Biochemist: The target is a type II toxin-antitoxin system RelE/ParE family toxin from Polaromonas sp.

Target sequence: MAGIKPALHSPQASVDIENTIDYYLVEAPHMVEHFVDALENAIAHIQRSPGTGSPRYAVELNIPGLQFWTLANFPFSLFYMEHDDHLWVVRLVHMSRDIPPSLQAGVV

Starting minibinder: MRERKLDRDEERLLHILKVLLRVPKLIDDPERSNRRIKRLFKRVAEAFKENGDDDELVDSIEAFASADDDDAEEFYDELKEALEEELR

Predicted complex (target, then binder):
């Protein structure tokens, strides 16, 4: 696929990912490799096919262009926006939590 | 390359580091990328040194953990190869 864009991460997304890794290191160390695999695959997917994410929360949160893609076999979703020359990964969010307030904090 | 065999806890710890080494390349945050993960790498190097192991692998872990993001690519490949060799 021509024009693969690099995926850049907000500071909040980086912290989200580190927190999730810390959680698995303590609670289920054997899951850490699986989580990193799923994260890597999800990032690769949105880079190949940025338009396939779900826009479900974009209108509700008034964040035009916001999309998300859920990690395979994990309850976490990458929230991202496509820009002209890169993808902007806004947050990694656990889908059983209250999504709207946490996303507002990460967009800026 | 160290000559003594890793004990089971050491082997698990190095395997986790090998997995976590993939994360800095996934998270490209120019100002804050992976500081918490790099601190873990540094603490692991310190733990090996406290046990009397101050060899080429430990030096590689420490170099990666201390590198700025701009310099980290060189140390990433070196550390990846060292971990793969040690865990063979």
């Amino acid at each position: 696929m021509a024009g693969i864009k690099p995926a850049l991460h907000s500071p909040q997304a980086s912290v989200d990912i580190e927190n999730t890794i810390d959680y698995y290191l303590v609670e289920a160390p054997h899951m850490v490799e699986h989580f990193v695999d799923a994260l890597e695959n999800a990032i690769a997917h949105i880079q190949r096919s940025p338009g396939t994410g779900s826009p479900r929360y974009a209108v509700e949160l008034n964040i035009p262009g916001l999309q998300f893609w859920t990690l395979a076999n994990f309850p976490f979703s990458l929230f991202y926006m496509e820009h002209d020359d890169h993808l902007w990964v806004v947050r990694l969010v656990h889908m059983s939590r209250d999504i709207p307030p946490s996303l507002q904090a990460g967009v800026v | 390359m160290r000559e003594r065999k890793l004990d089971r806890d050491e082997e698990r710890l190095l395997h986790i580091l090998k997995v976590l080494l993939r994360v800095p390349k996934l998270i490209d945050d120019p100002e804050r990328s992976n500081r918490r993960i790099k601190r873990l790498f540094k603490r692991v190097a310190e733990a090996f040194k406290e046990n009397g192991d101050d060899d080429e692998l430990v030096d590689s872990i420490e170099a990666f953990a201390s590198a700025d993001d701009d310099d980290a690519e060189e140390f990433y490949d070196e550390l990846k190869e060292a971990l793969e060799e040690e865990l063979r």

Structural biologist: All structures and outcomes here are computed predictions, untested by experiment.

Biochemist: What do the binder substitutions L20I and I27N in helix 1 and L40V in helix 2 do?

Structural biologist: They are predicted to impair binding greatly, and no reliable complex emerges. Binder I27 originally rests against target H9, S14 and I17, so polar asparagine may remove a hydrophobic anchor, though the other substitutions could contribute. We keep the starting design.

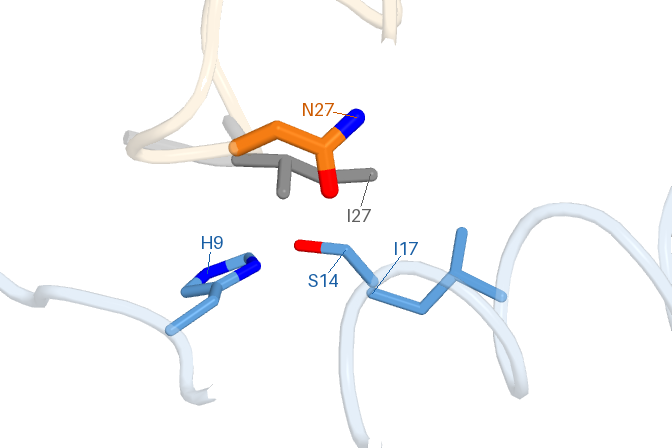
Binder I27N beside target H9, S14 and I17, with the old side chain gray, the new one orange and target residues blue. In every panel, a dashed line is a polar contact in that particular model; the text goes by what most predictions agree on, which may be fewer bonds.

Biochemist: What about H15F and L26R in helix 1?

Structural biologist: This candidate is predicted to bind far more weakly, with no dependable pose. Phenylalanine cannot keep the histidine's hydrogen bond to target E33, and arginine probably fits poorly where leucine meets target L39, E40 and I43. Both are dropped.

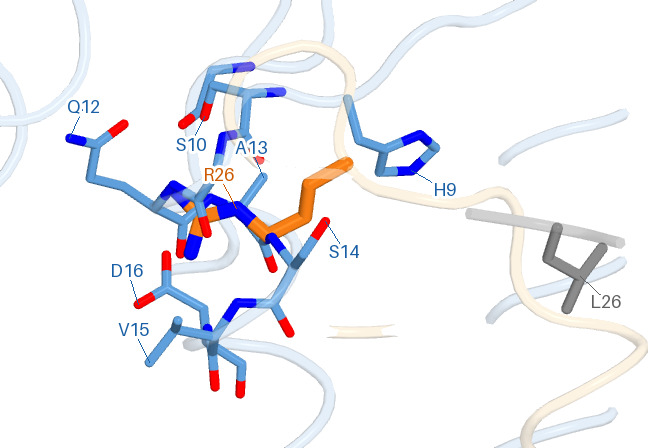
L26R laid onto the earlier pose, near target H9 through D16 and V90.

Biochemist: And V19L, D28E in the loop, and R36V in helix 2?

Structural biologist: Binding is predicted to be weaker, so they are set aside. Binder L19 keeps the same partners, and E28 hydrogen-bonds to the target H9 backbone. Valine, however, gives up arginine's hydrogen bond to target N19 and salt bridge to D22, a plausible cost.

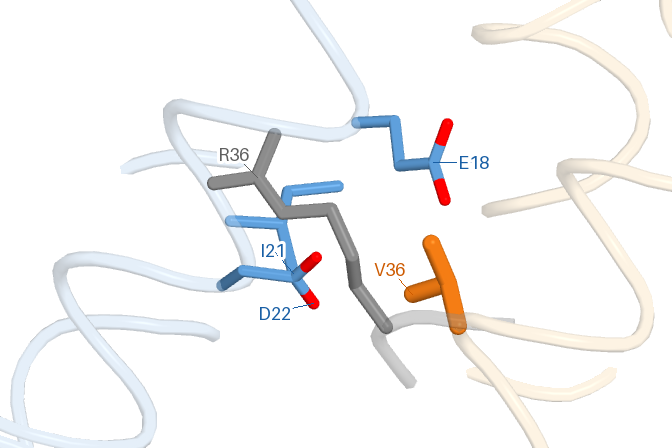
R36V near target E18, I21 and D22, with the old binder laid onto the new pose.

Biochemist: How do V19F, R22K and I37R fare?

Structural biologist: They are predicted to impair binding severely, leaving no trustworthy pose, and are discarded. Phenylalanine may crowd target E33 and V36, while lysine may not reproduce arginine's salt bridges to target D37 and E40.

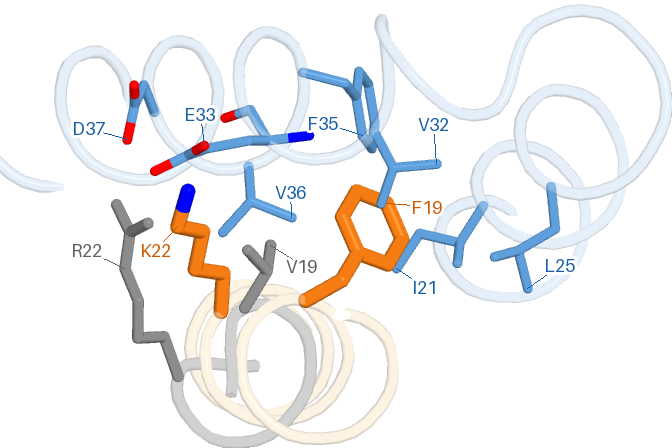
V19F and R22K laid onto the earlier pose, near target V32, E33, V36 and D37.

Biochemist: What happens with R12E and H15R in helix 1, plus S33E in the loop?

Structural biologist: The candidate is predicted to bind more tightly and becomes the best design so far. Binder D28 gains hydrogen bonds to target S14, which may help. The substituted residues explain little: E12 only grazes the target, position 15 loses its hydrogen bond, and binder E33 approaches the similarly charged target E18.

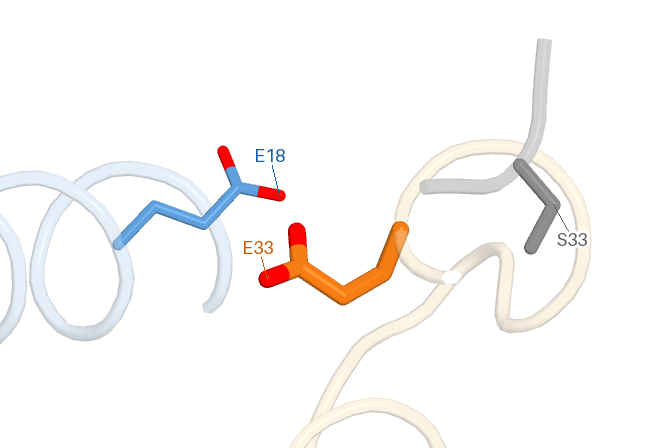
S33E beside target E18, with the old binder laid onto the new pose.

Biochemist: What about prolines, with D9P and D28P?

Structural biologist: The pair is predicted to impair binding and is not kept. Binder position 9 has no stable target contact either way, but proline at 28 loses the hydrogen bonds to target S14, and the pose shifts. That loop attachment may matter.

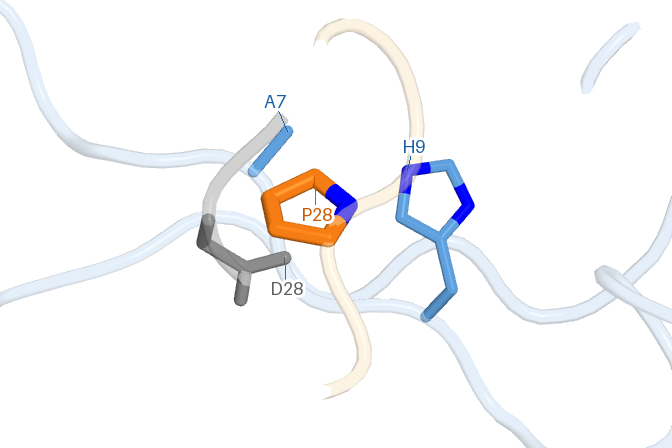
D28P near target A7 and H9, with the old binder laid onto the new pose.

Biochemist: And L6G in helix 1 with E31V in the loop?

Structural biologist: These are predicted to improve binding, and both carry forward. Neither position touches the target steadily, so direct contacts offer no explanation. The binder does shift, bringing E12, I16 and V23 against target H30, V32 and V36, respectively.

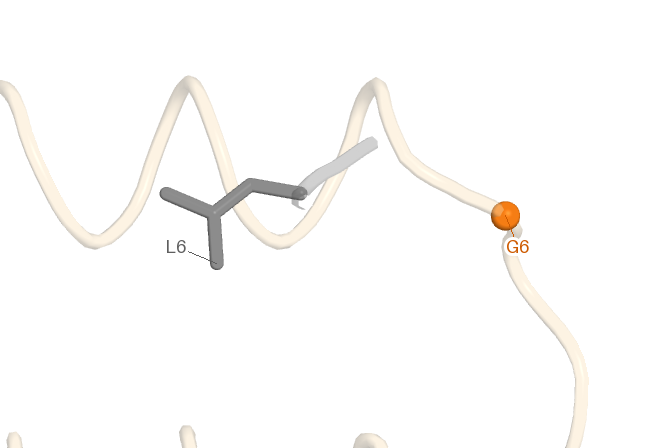
L6G, with the old binder laid onto the new pose and no target residue close enough to draw.

Biochemist: What do I37V, R39K and L40I do in helix 2?

Structural biologist: This candidate is predicted to bind much more weakly and is dropped. The shorter valine loses contact with target E18. Binder L40 lies across target I21, D22 and L25, whereas isoleucine, branching nearer the backbone, meets E18 and I21. Reaching L25 may be important.

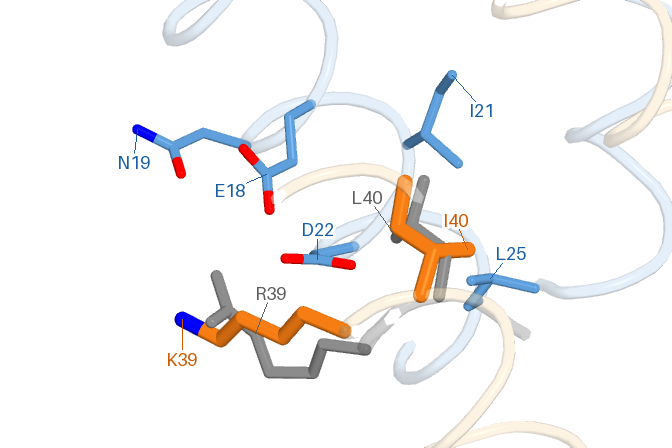
L40I and R39K with target E18, N19, I21, D22 and L25.

Biochemist: How about E12K with R43M?

Structural biologist: Far weaker binding is predicted, so neither stays. Binder position 12 loses target H30. In helix 2, R43 lies along target D22, L25 and V26 and forms a salt bridge with D22; methionine holds none of these contacts. Arginine's length and charge both seem useful.

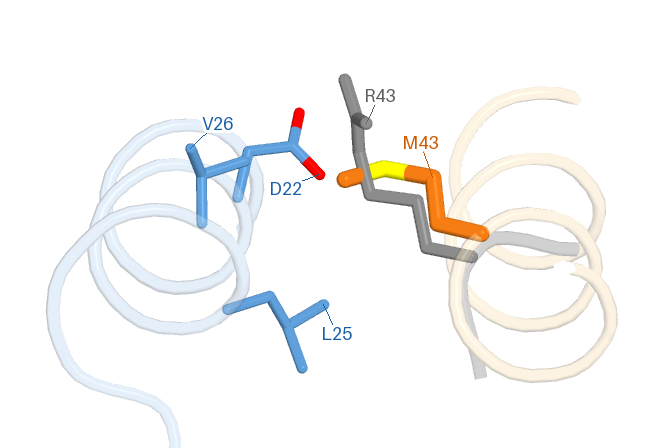
R43M with target D22, L25 and V26.

Biochemist: What comes of V23P and R36Q?

Structural biologist: Together they are predicted to impair binding greatly, and are left behind. Proline loses valine's contacts with target I21 and V36 and may distort helix 1, since binder I27 also loses target H9 and S14. Glutamine retains target E18 but not V15.

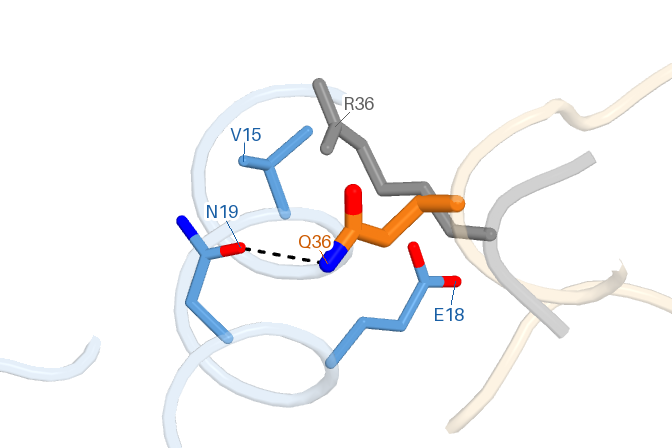
R36Q with target V15, E18 and N19.

Biochemist: And R36M with L40F?

Structural biologist: The candidate is predicted to bind far more weakly, leaving the best design so far unchanged. Methionine loses target V15, and phenylalanine meets target E18 and I21 while losing D22 and L25. A rigid ring may follow this helical surface poorly.

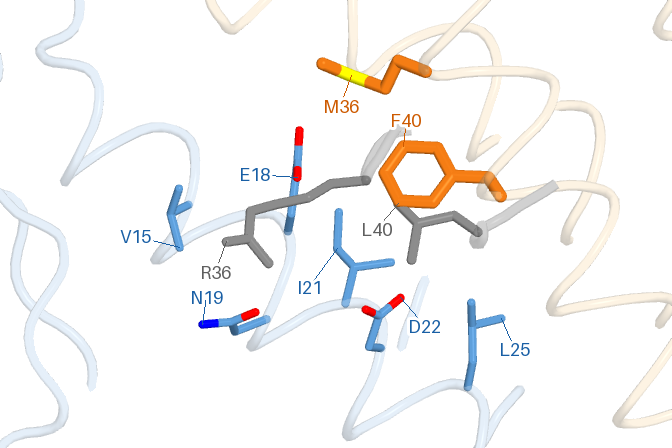
L40F and R36M with target V15, E18, I21, D22 and L25.

Biochemist: What about I27K and R43S?

Structural biologist: They are predicted to impair binding severely and are rejected. Lysine gains a salt bridge to target E18 but loses H9 and I17, while the short serine loses all of arginine's contacts. The new charge pair apparently cannot compensate.

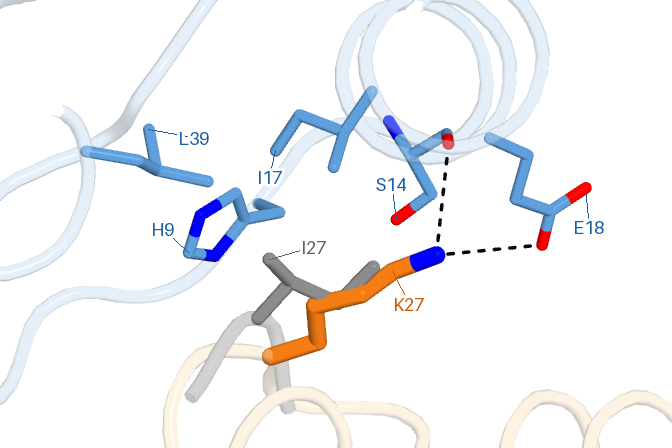
I27K with target H9, S14, I17, E18 and L39.

Biochemist: How do I27H and R36F compare?

Structural biologist: Much weaker binding is predicted, without a credible pose, so neither is kept. Histidine's polar ring may fit poorly against target I17, and phenylalanine removes a positive charge beside target E18.

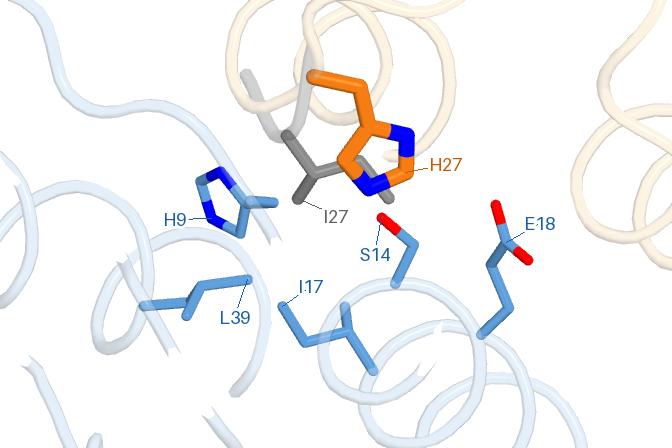
I27H laid onto the earlier pose, near target H9, S14, I17, E18 and L39.

Biochemist: And L20F with R43E?

Structural biologist: This pair is predicted to bind far more weakly and is also dropped. Phenylalanine makes fuller contact with target I21 and L25, but binder I16, V23 and L26 each lose a partner. Glutamate forfeits arginine's contacts and may be repelled by target D22.

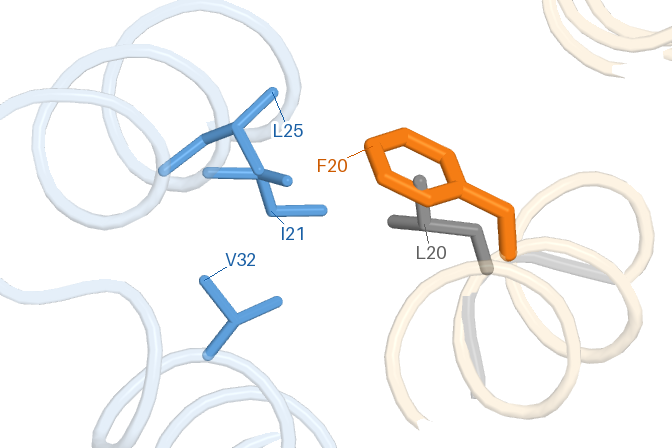
L20F with target I21, L25 and V32.

Biochemist: What do V19A and L40M give?

Structural biologist: They are predicted to improve binding, giving a new best design so far. Alanine still touches target E33 and V36 despite its size. Methionine keeps target I21, D22 and L25 and adds E18, perhaps because its flexible, unbranched chain follows the surface. Either substitution could be responsible.

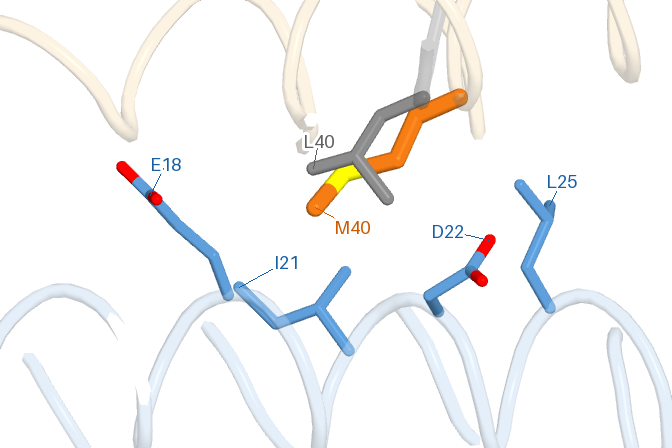
L40M with target E18, I21, D22 and L25.

Biochemist: What about I27L, N34S and I37M?

Structural biologist: The candidate is predicted to bind more weakly and is not adopted. Binder S34 in the loop and M37 preserve their contacts with target E18, but leucine at 27 loses its own. Shape may therefore matter there alongside hydrophobicity.

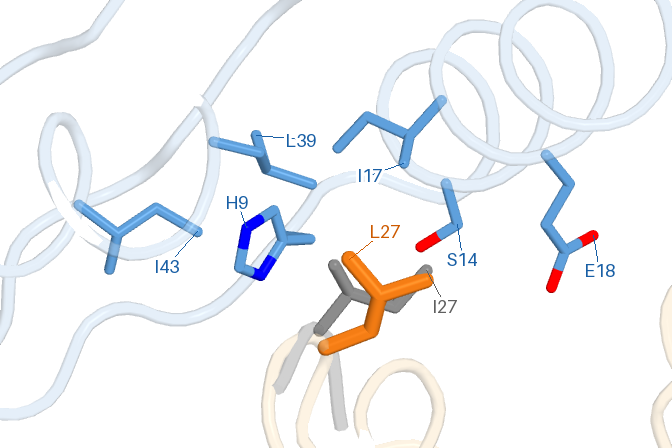
I27L with target H9, S14, I17, E18, L39 and I43.

Biochemist: How do R15Y, A19Y and R39K fare?

Structural biologist: They are predicted to impair binding greatly, with no reliable complex, and are discarded. In the best design so far, binder R15 forms a salt bridge with target E33, which tyrosine cannot replace. Tyrosine at 19 may also crowd target E33 and V36.

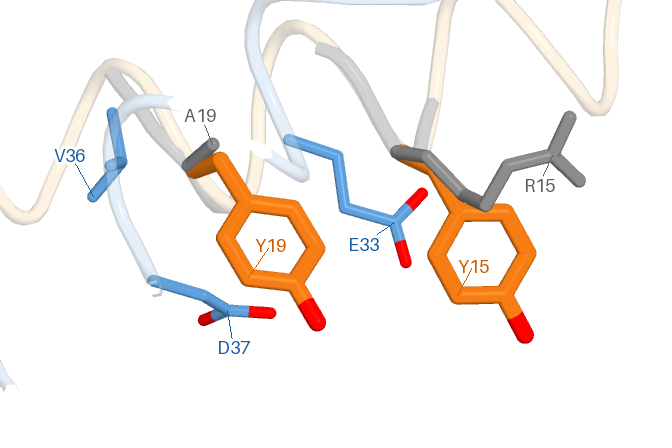
A19Y and R15Y laid onto the earlier pose, near target E33, V36 and D37.

Biochemist: Which design is best overall?

Structural biologist: The one carrying L6G, R12E, H15R, V19A, E31V, S33E and L40M. It has a confidently modelled interface and is predicted to bind much more tightly than the start.

Its sequence: MRERKGDRDEEELLRILKALLRVPKLIDDPVRENRRIKRMFKRVAEAFKENGDDDELVDSIEAFASADDDDAEEFYDELKEALEEELR

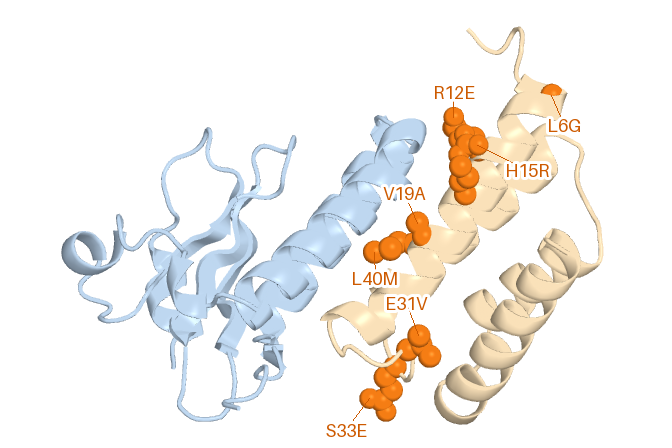
The final complex, with the target pale blue, the binder pale orange and side chains differing from the start as orange spheres.

Biochemist: What does this target want from a binder?

Structural biologist: The predictions favor a hydrophobic center bordered by charge pairs. On binder helix 1, V23 covers target I21 and V36, L26 meets target L39 and I43, and I27 fits against target H9, S14, I17 and E18. Position 19 seems to suit a small side chain. On helix 2, methionine or leucine at 40 spans target I21 to L25.

Around these, binder arginines answer the target's acidic residues: R15 pairs with E33, R22 with D37 and E40, R36 with E18, and R43 with D22.

The predictions argue against bulk at binder position 19, proline at 23 or 28, charge at 26, valine, isoleucine or phenylalanine at 40, and replacing I27, R36 or R43. Because every candidate combines substitutions, each of these preferences remains an inference.